Researcher: A tyrosine on one of the target's helices is ringed by hydrophobic side chains from our minibinder. The target is a hemerythrin-like domain-containing protein from Sphingomonadales.

Target sequence: MSLLDKIAAAVTPMASQEDRAEARRKAEQLSQGDDWLGQILDHHRQIESAFGQALNAAGAGERRAAATELGGILMAHANAEEAVIYPSLVEGSSKARATMAYEEQAAAKINMAILENLDPMSQEWRDKLEHIQGAVLQHVYQEESSWFPDVIQNVPLEKQQAMTKRYAEEFGRYDRGSSGGGNQPAHLSEIA

Starting binder: MDVEEILAPVVRGRADPEIVYRIIRTFVEYAGEEEAIEAALELFRRRGQEEEAEILKEKIREAQ

Backbone model:
Amino acid sequence: MSLLDKIAAAVTPMASQEDRAEARRKAEQLSQGDDWLGQILDHHRQIESAFGQALNAAGAGERRAAATELGGILMAHANAEEAVIYPSLVEGSSKARATMAYEEQAAAKINMAILENLDPMSQEWRDKLEHIQGAVLQHVYQEESSWFPDVIQNVPLEKQQAMTKRYAEEFGRYDRGSSGGGNQPAHLSEIA
Amino acid sequence: MDVEEILAPVVRGRADPEIVYRIIRTFVEYAGEEEAIEAALELFRRRGQEEEAEILKEKIREAQ
Repeated sequence: MSLLDKIAAAVTPMASQEDRAEARRKAEQLSQGDDWLGQILDHHRQIESAFGQALNAAGAGERRAAATELGGILMAHANAEEAVIYPSLVEGSSKARATMAYEEQAAAKINMAILENLDPMSQEWRDKLEHIQGAVLQHVYQEESSWFPDVIQNVPLEKQQAMTKRYAEEFGRYDRGSSGGGNQPAHLSEIA
Repeated sequence: MDVEEILAPVVRGRADPEIVYRIIRTFVEYAGEEEAIEAALELFRRRGQEEEAEILKEKIREAQ
């Protein structure tokens, strides 16, 4: 058990685009639309779109703006998952998988900070962005295909209802001026 | 990026201090482990999570 759990947590095959699409469809069927999972799936789609916009941006200014938009959405989503969802991942799935989720999120945040300090017109910026995208897509796949379905199945409904309310609150704590993506830069402040 | 900002939601979610220790290890090549340790301990203290802070200190000591 313990050894097999560690092996599974350490090695997950890279998902194909077809694998990711199938996982997404199944996760959408588990969601009730506006619950914590439905909100997360919407945010995952927004993050994926933001990566595409950053990869398609041509000039330095556009690349900086796209990376800032991507970072804002990614940070708000990741912070809400860490504060609200991942604590239930220990209970609903396993400590090994929860540990991986937290570690991968921290790595993503760190790499986004590095990206934002690179010359946006450099090859290094493009390579870093593609690396981050790959890591995030794989992380999302693990969540949608396995980790979050386990939470749906194993965590009591009343706790999940609380998670739905808290996820929305925590996402709003970090959101860059709320719905519509506002004209104002995201402001991340810690009030805890 | 502020190390405290990275760790704040993890601490707010009441993550197991052993998991917090594993997250601190991801900072080694970016911000330094000592800075991440100090940030985590301060976050625990502000929230009155003193038992979690002591468990983290013990885990760090055991790893050395």

Modeller: That is the target's Tyr102. Every structure and binding verdict here comes from prediction rather than measurement. Each step modifies the running best and is compared with it.

Researcher: What about binder Pro9 to Leu? The proline, in helix 1, rests against target Asn79.

Modeller: Computed binding goes down sharply, and no reliable pose emerges. Leucine may be too large for the space.

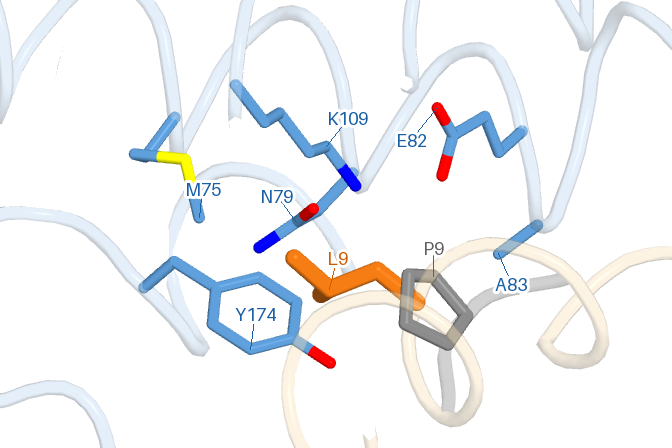
Pro9 to Leu, overlaid on the earlier pose near target Asn79, with the old side chain gray, the new orange and target residues blue. The close-ups each come from a single predicted structure, whose polar contacts are dashed; the description keeps to bonds found in a majority of the models.

Researcher: Next come Arg12 to Glu, Gly13 to Tyr and Thr26 to Phe. Arg12 pairs with target Glu170 and hydrogen-bonds to Tyr174, Gly13 grazes Glu82, Ala83 and Pro87, and Thr26 meets Glu103.

Modeller: The predicted effect is strongly negative, with the pose uncertain. Repulsion from Glu170 or crowding by either ring could be responsible.

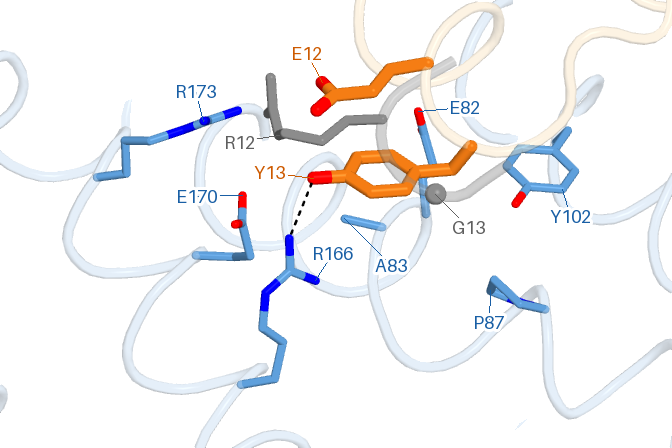
Gly13 to Tyr and Arg12 to Glu, with target Ala83 and Glu170.

Researcher: And Pro9 to Tyr, beside target Asn79?

Modeller: Computed binding goes far down, without a dependable pose. As with leucine, bulk is a plausible cause.

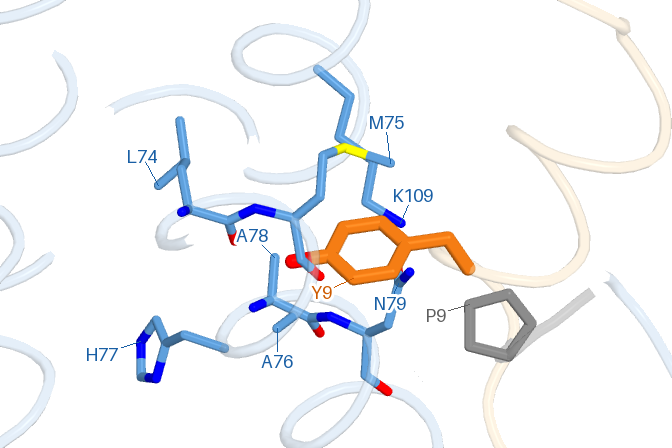
Pro9 to Tyr, overlaid on the earlier pose, with target Met75 and Asn79.

Researcher: Ala8, in helix 1, has no lasting target contact. What does Ala8 to Glu do?

Modeller: Computed binding goes up, making this the running best. Glu8 forms a salt bridge with target Arg173 and hydrogen-bonds to Tyr174, which Pro9 now touches too. Arg12 loses its bond to that tyrosine. The longer side chain may help, though the contacts don't establish why.

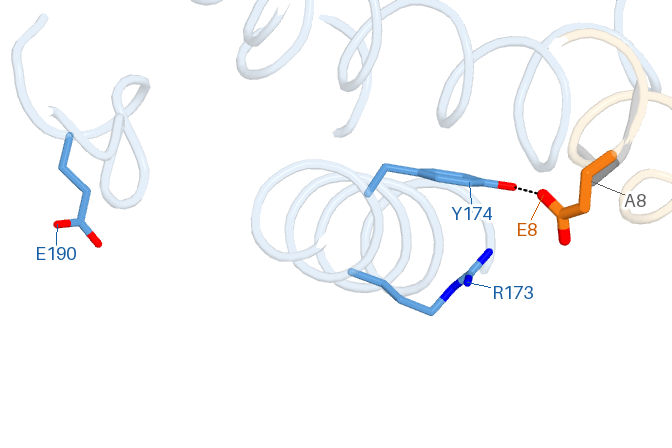
Ala8 to Glu, with target Arg173 and Tyr174.

Researcher: Consider Gly13 to His, Thr26 to Phe and Ala36 to Asp. Gly13 skims target Ala83 and its neighbours, Thr26 skims Glu103, Ala106 and Ile110, and Ala36 is off the interface.

Modeller: The predicted effect is very negative, leaving no trustworthy pose. Rings at 13 and 26 again might crowd the target, but neither is isolated.

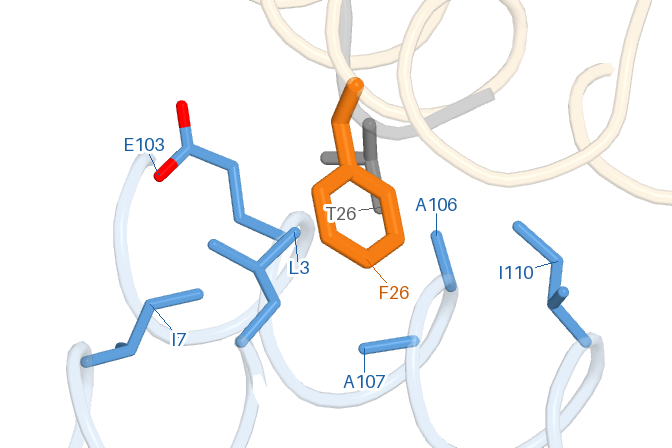
Thr26 to Phe, with target Glu103, Ala106 and Ile110.

Researcher: How about Ile6 to Val, Ile23 to Ala and Tyr30 to Asp? They currently touch target Lys109, Tyr102 and Ile110, respectively.

Modeller: Down goes computed binding, by a wide margin. The binder docks differently, with Val6 on target Pro87, Ala23 on Ala83 and Asp30 unengaged. Losing so much hydrophobic surface probably undermines the original fit.

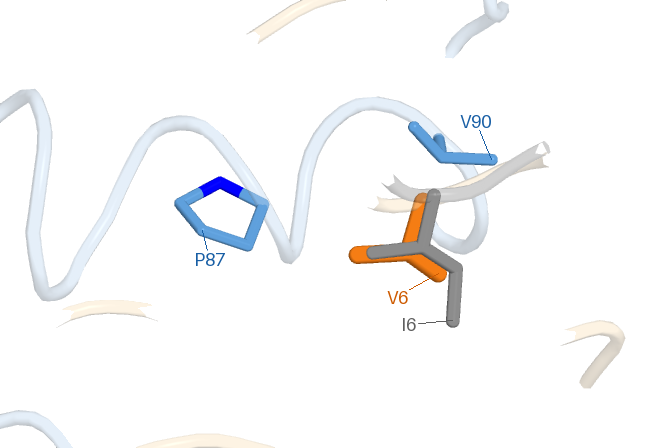
Ile6 to Val, with the old binder overlaid on the new pose, near target Pro87 and Val90.

Researcher: Pro9 now lies against target Asn79, Glu82 and Tyr174. What of Pro9 to Arg?

Modeller: Computed binding goes down steeply, and the pose is unresolved. Aliphatic, aromatic and charged replacements fare alike, suggesting a need for proline's compactness or backbone constraint.

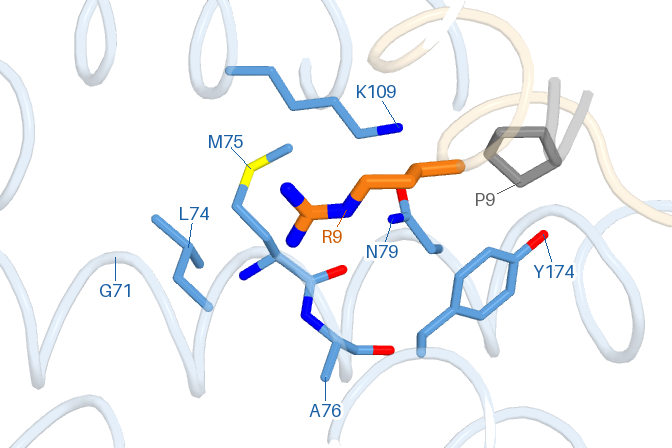
Pro9 to Arg, overlaid on the earlier pose, with target Asn79 and Tyr174.

Researcher: Take Glu5 to Arg, Glu8 to Arg and Ala15 to Asp. Glu5 brushes target Asn79, Glu8 engages Arg173 and Tyr174, and the loop residue Ala15 touches Tyr102.

Modeller: A large negative effect is predicted, with no credible pose. Arg8 could repel Arg173, or Asp15 could put charge where nonpolar packing belongs.

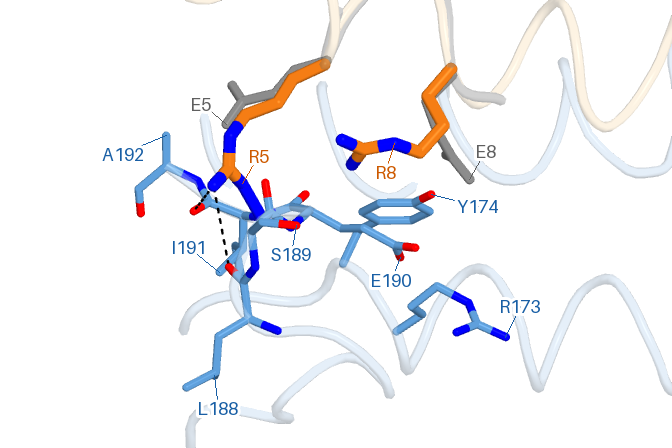
Glu5 to Arg and Glu8 to Arg, with target Arg173 and Tyr174.

Researcher: And Glu8 to Tyr alone, at that Arg173 and Tyr174 patch?

Modeller: Computed binding is about level, so Glu8 stays. Tyr8 only grazes Tyr174, and Pro9 loses touch with it. The salt bridge seems dispensable, and the contacts don't explain the tie.

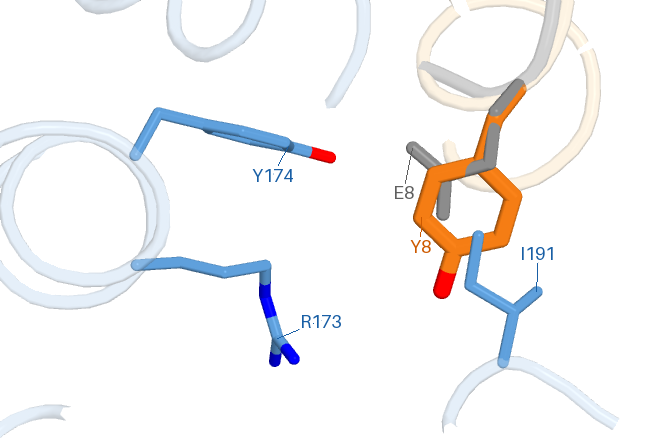
Glu8 to Tyr, with target Arg173 and Tyr174.

Researcher: Suppose we combine Glu8 to Phe, Glu18 to Leu and Phe27 to Val. Glu8 pairs with target Arg173, Glu18 pairs with Lys95, and Phe27 covers Ile110.

Modeller: The predicted effect is heavily negative, and no pose is convincing. Since position 8 tolerates tyrosine, I suspect the lost Lys95 pairing or reduced cover on Ile110.

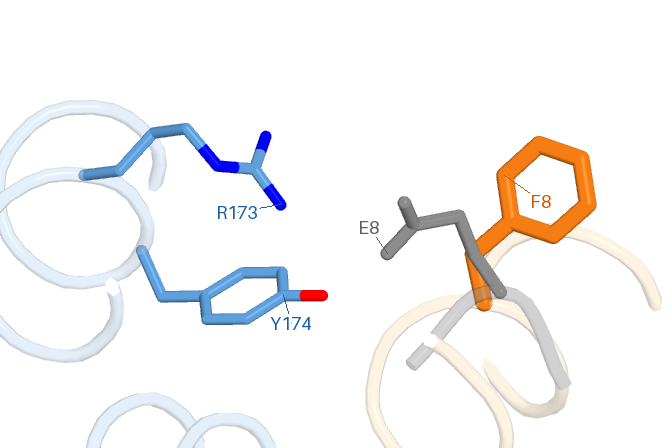
Glu8 to Phe, overlaid on the earlier pose, with target Arg173 and Tyr174.

Researcher: Ile19, in helix 2, sits against target Thr99 and Tyr102. What about Ile19 to Thr?

Modeller: Computed binding goes a long way down. The pose shifts, Thr19 hydrogen-bonds to target Glu82, and Glu18 parts from Lys95. Isoleucine's hydrophobic bulk probably holds this helix in place.

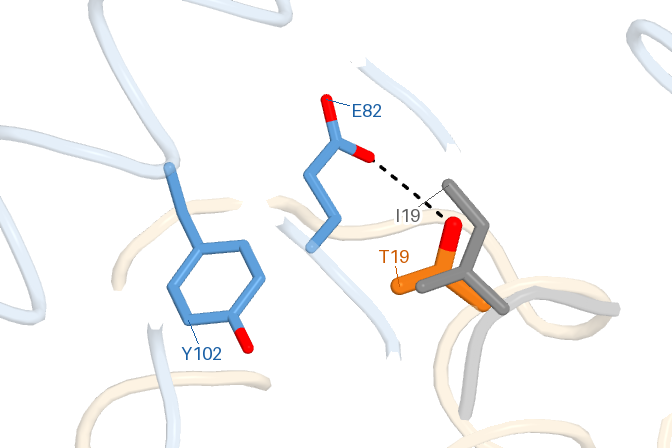
Ile19 to Thr, with the old binder overlaid on the new pose, near target Glu82 and Tyr102.

Researcher: Then Arg22 to His, Ile23 to Val and Ile37 to Val? Arg22 touches target Thr99 and forms a salt bridge with Glu103, Ile23 meets Tyr102, and Ile37 has no steady partner.

Modeller: The predicted effect is positive, and all three changes join the running best. His22 keeps both neighbours without the salt bridge, Val23 stays on Tyr102, and Val37 remains unengaged. Binder Met1 and Ile6 gain contact with Ile110. Smaller side chains may let the binder settle closer, but no single change can be credited.

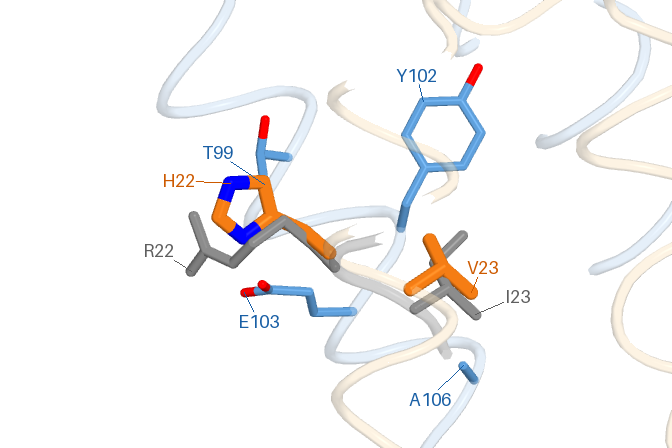
Arg22 to His and Ile23 to Val, with target Thr99, Tyr102 and Glu103.

Researcher: What follows from Met1 to Asn, His22 to Ile and Glu29 to His? Met1 touches target Ile110, His22 touches Thr99 and Glu103, and Glu29 meets Ser2 and hydrogen-bonds to Leu3's backbone.

Modeller: Computed binding goes down markedly. Ile22 keeps its neighbours, but Asn1 and His29 disengage, so those lost anchors may be the cause.

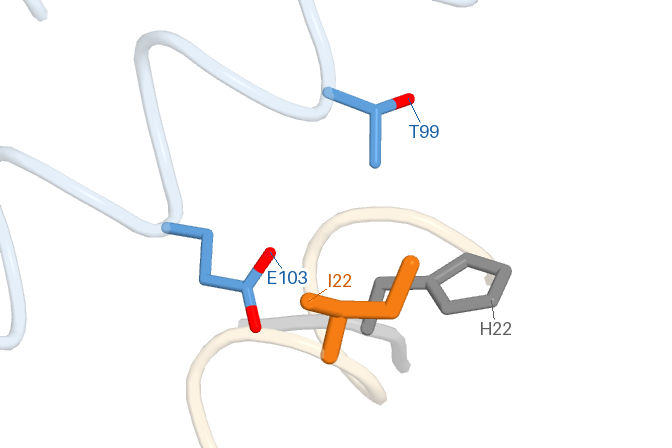
His22 to Ile, with target Thr99 and Glu103.

Researcher: Arg12 pairs with target Glu170, yet lies near the like charges of Arg166 and Arg173. How does Arg12 to Leu fare?

Modeller: The predicted effect is negative. Leu12 touches Ala83 instead. Pairing with Glu170 apparently outweighs the nearby repulsion.

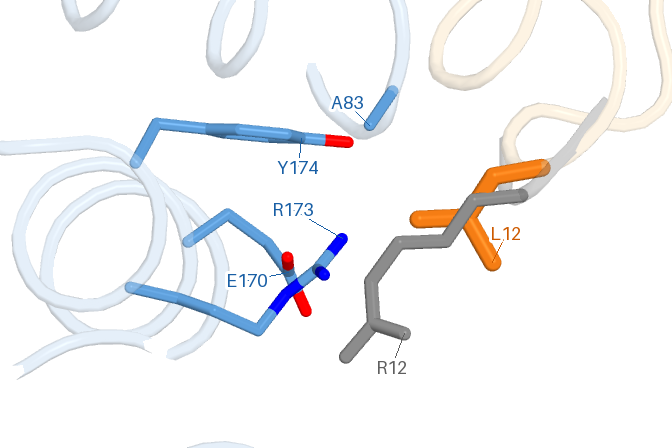
Arg12 to Leu, with target Ala83, Glu170 and Arg173.

Researcher: What about Glu8 to Val, Gly13 to Ala and Phe27 to Tyr? Glu8 engages target Arg173 and Tyr174, Gly13 lies lightly by Ala83 and Pro87, and Phe27 covers Ile110.

Modeller: Computed binding goes down substantially. Val8 touches Ile191, Ala13 presses against Ala83 and Pro87, and Tyr27 stays on Ile110. Binder Ile6 loses its backbone hydrogen bond with Lys109. Even a methyl at 13 might displace helix 1, though the changes can't be separated.

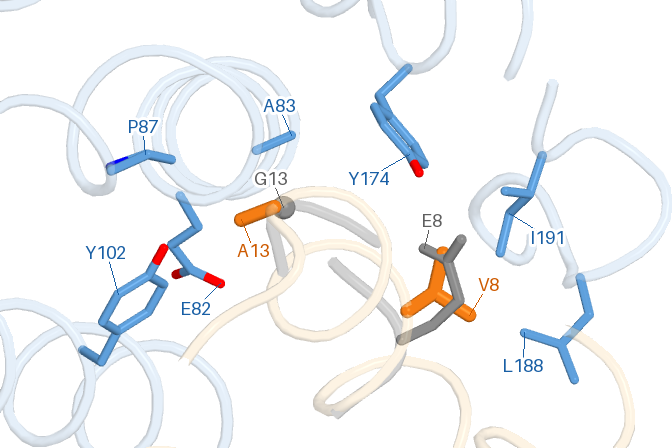
Glu8 to Val and Gly13 to Ala, with target Ala83, Pro87 and Ile191.

Researcher: And Ile6 to Gln, Glu8 to Arg and Val23 to Ile? Ile6 spans target Ala106, Lys109 and Ile110, Glu8 holds Arg173 and Tyr174, and Val23 meets Tyr102.

Modeller: The prediction is a strongly negative effect. Gln6 keeps only Lys109, Arg8 finds no stable partner, and Ile23 remains on Tyr102. Lost hydrophobic packing and repulsion from Arg173 are both plausible.

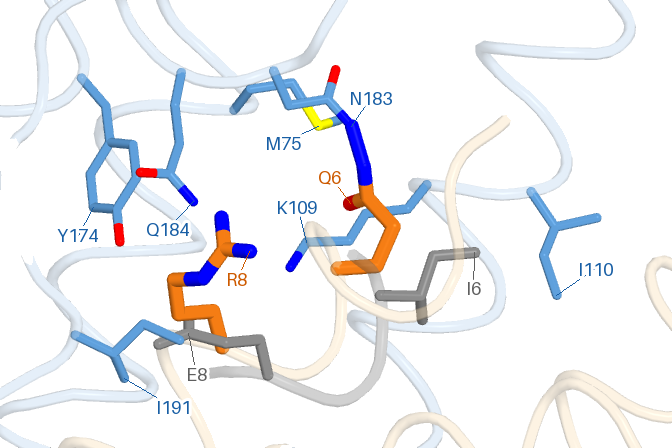
Ile6 to Gln and Glu8 to Arg, with target Lys109, Ile110 and Tyr174.

Researcher: Which design comes out best overall?

Modeller: The one carrying Ala8 to Glu, Arg22 to His, Ile23 to Val and Ile37 to Val. Its computed binding is far above the start's, with a confidently predicted interface.

Final binder: MDVEEILEPVVRGRADPEIVYHVIRTFVEYAGEEEAVEAALELFRRRGQEEEAEILKEKIREAQ

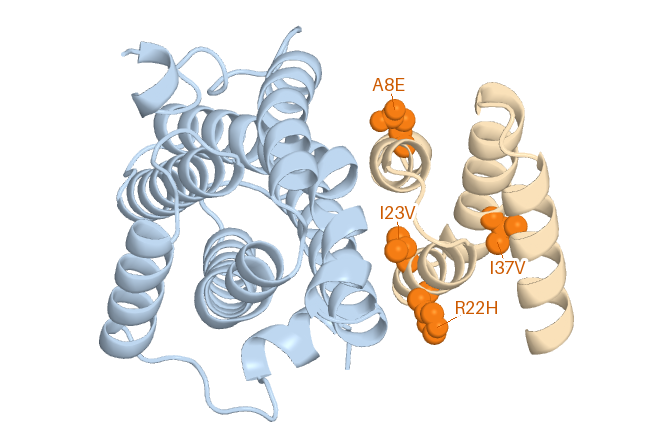
The final complex, target pale blue and binder pale orange, with changed side chains as orange spheres.

Researcher: So what does this target want?

Modeller: The predictions favor hydrophobic cover on target Tyr102, from binder Val10, Ala15, Ile19 and Val23, and on Ile110, from Met1, Ile6, Phe27 and Tyr30. Around these sit charged partners: Arg12 for target Glu170, and Asp16 and Glu18 for Lys95. Position 8 takes glutamate or tyrosine, and histidine serves at 22 without a salt bridge.

The clearest things to avoid are larger residues replacing Pro9, a small polar residue at 19, and removing Arg12's charge. Enlarging Gly13 or Thr26, putting arginine at 8 and stripping the cover from Ile110 also look unfavorable, but that evidence comes only from combined changes.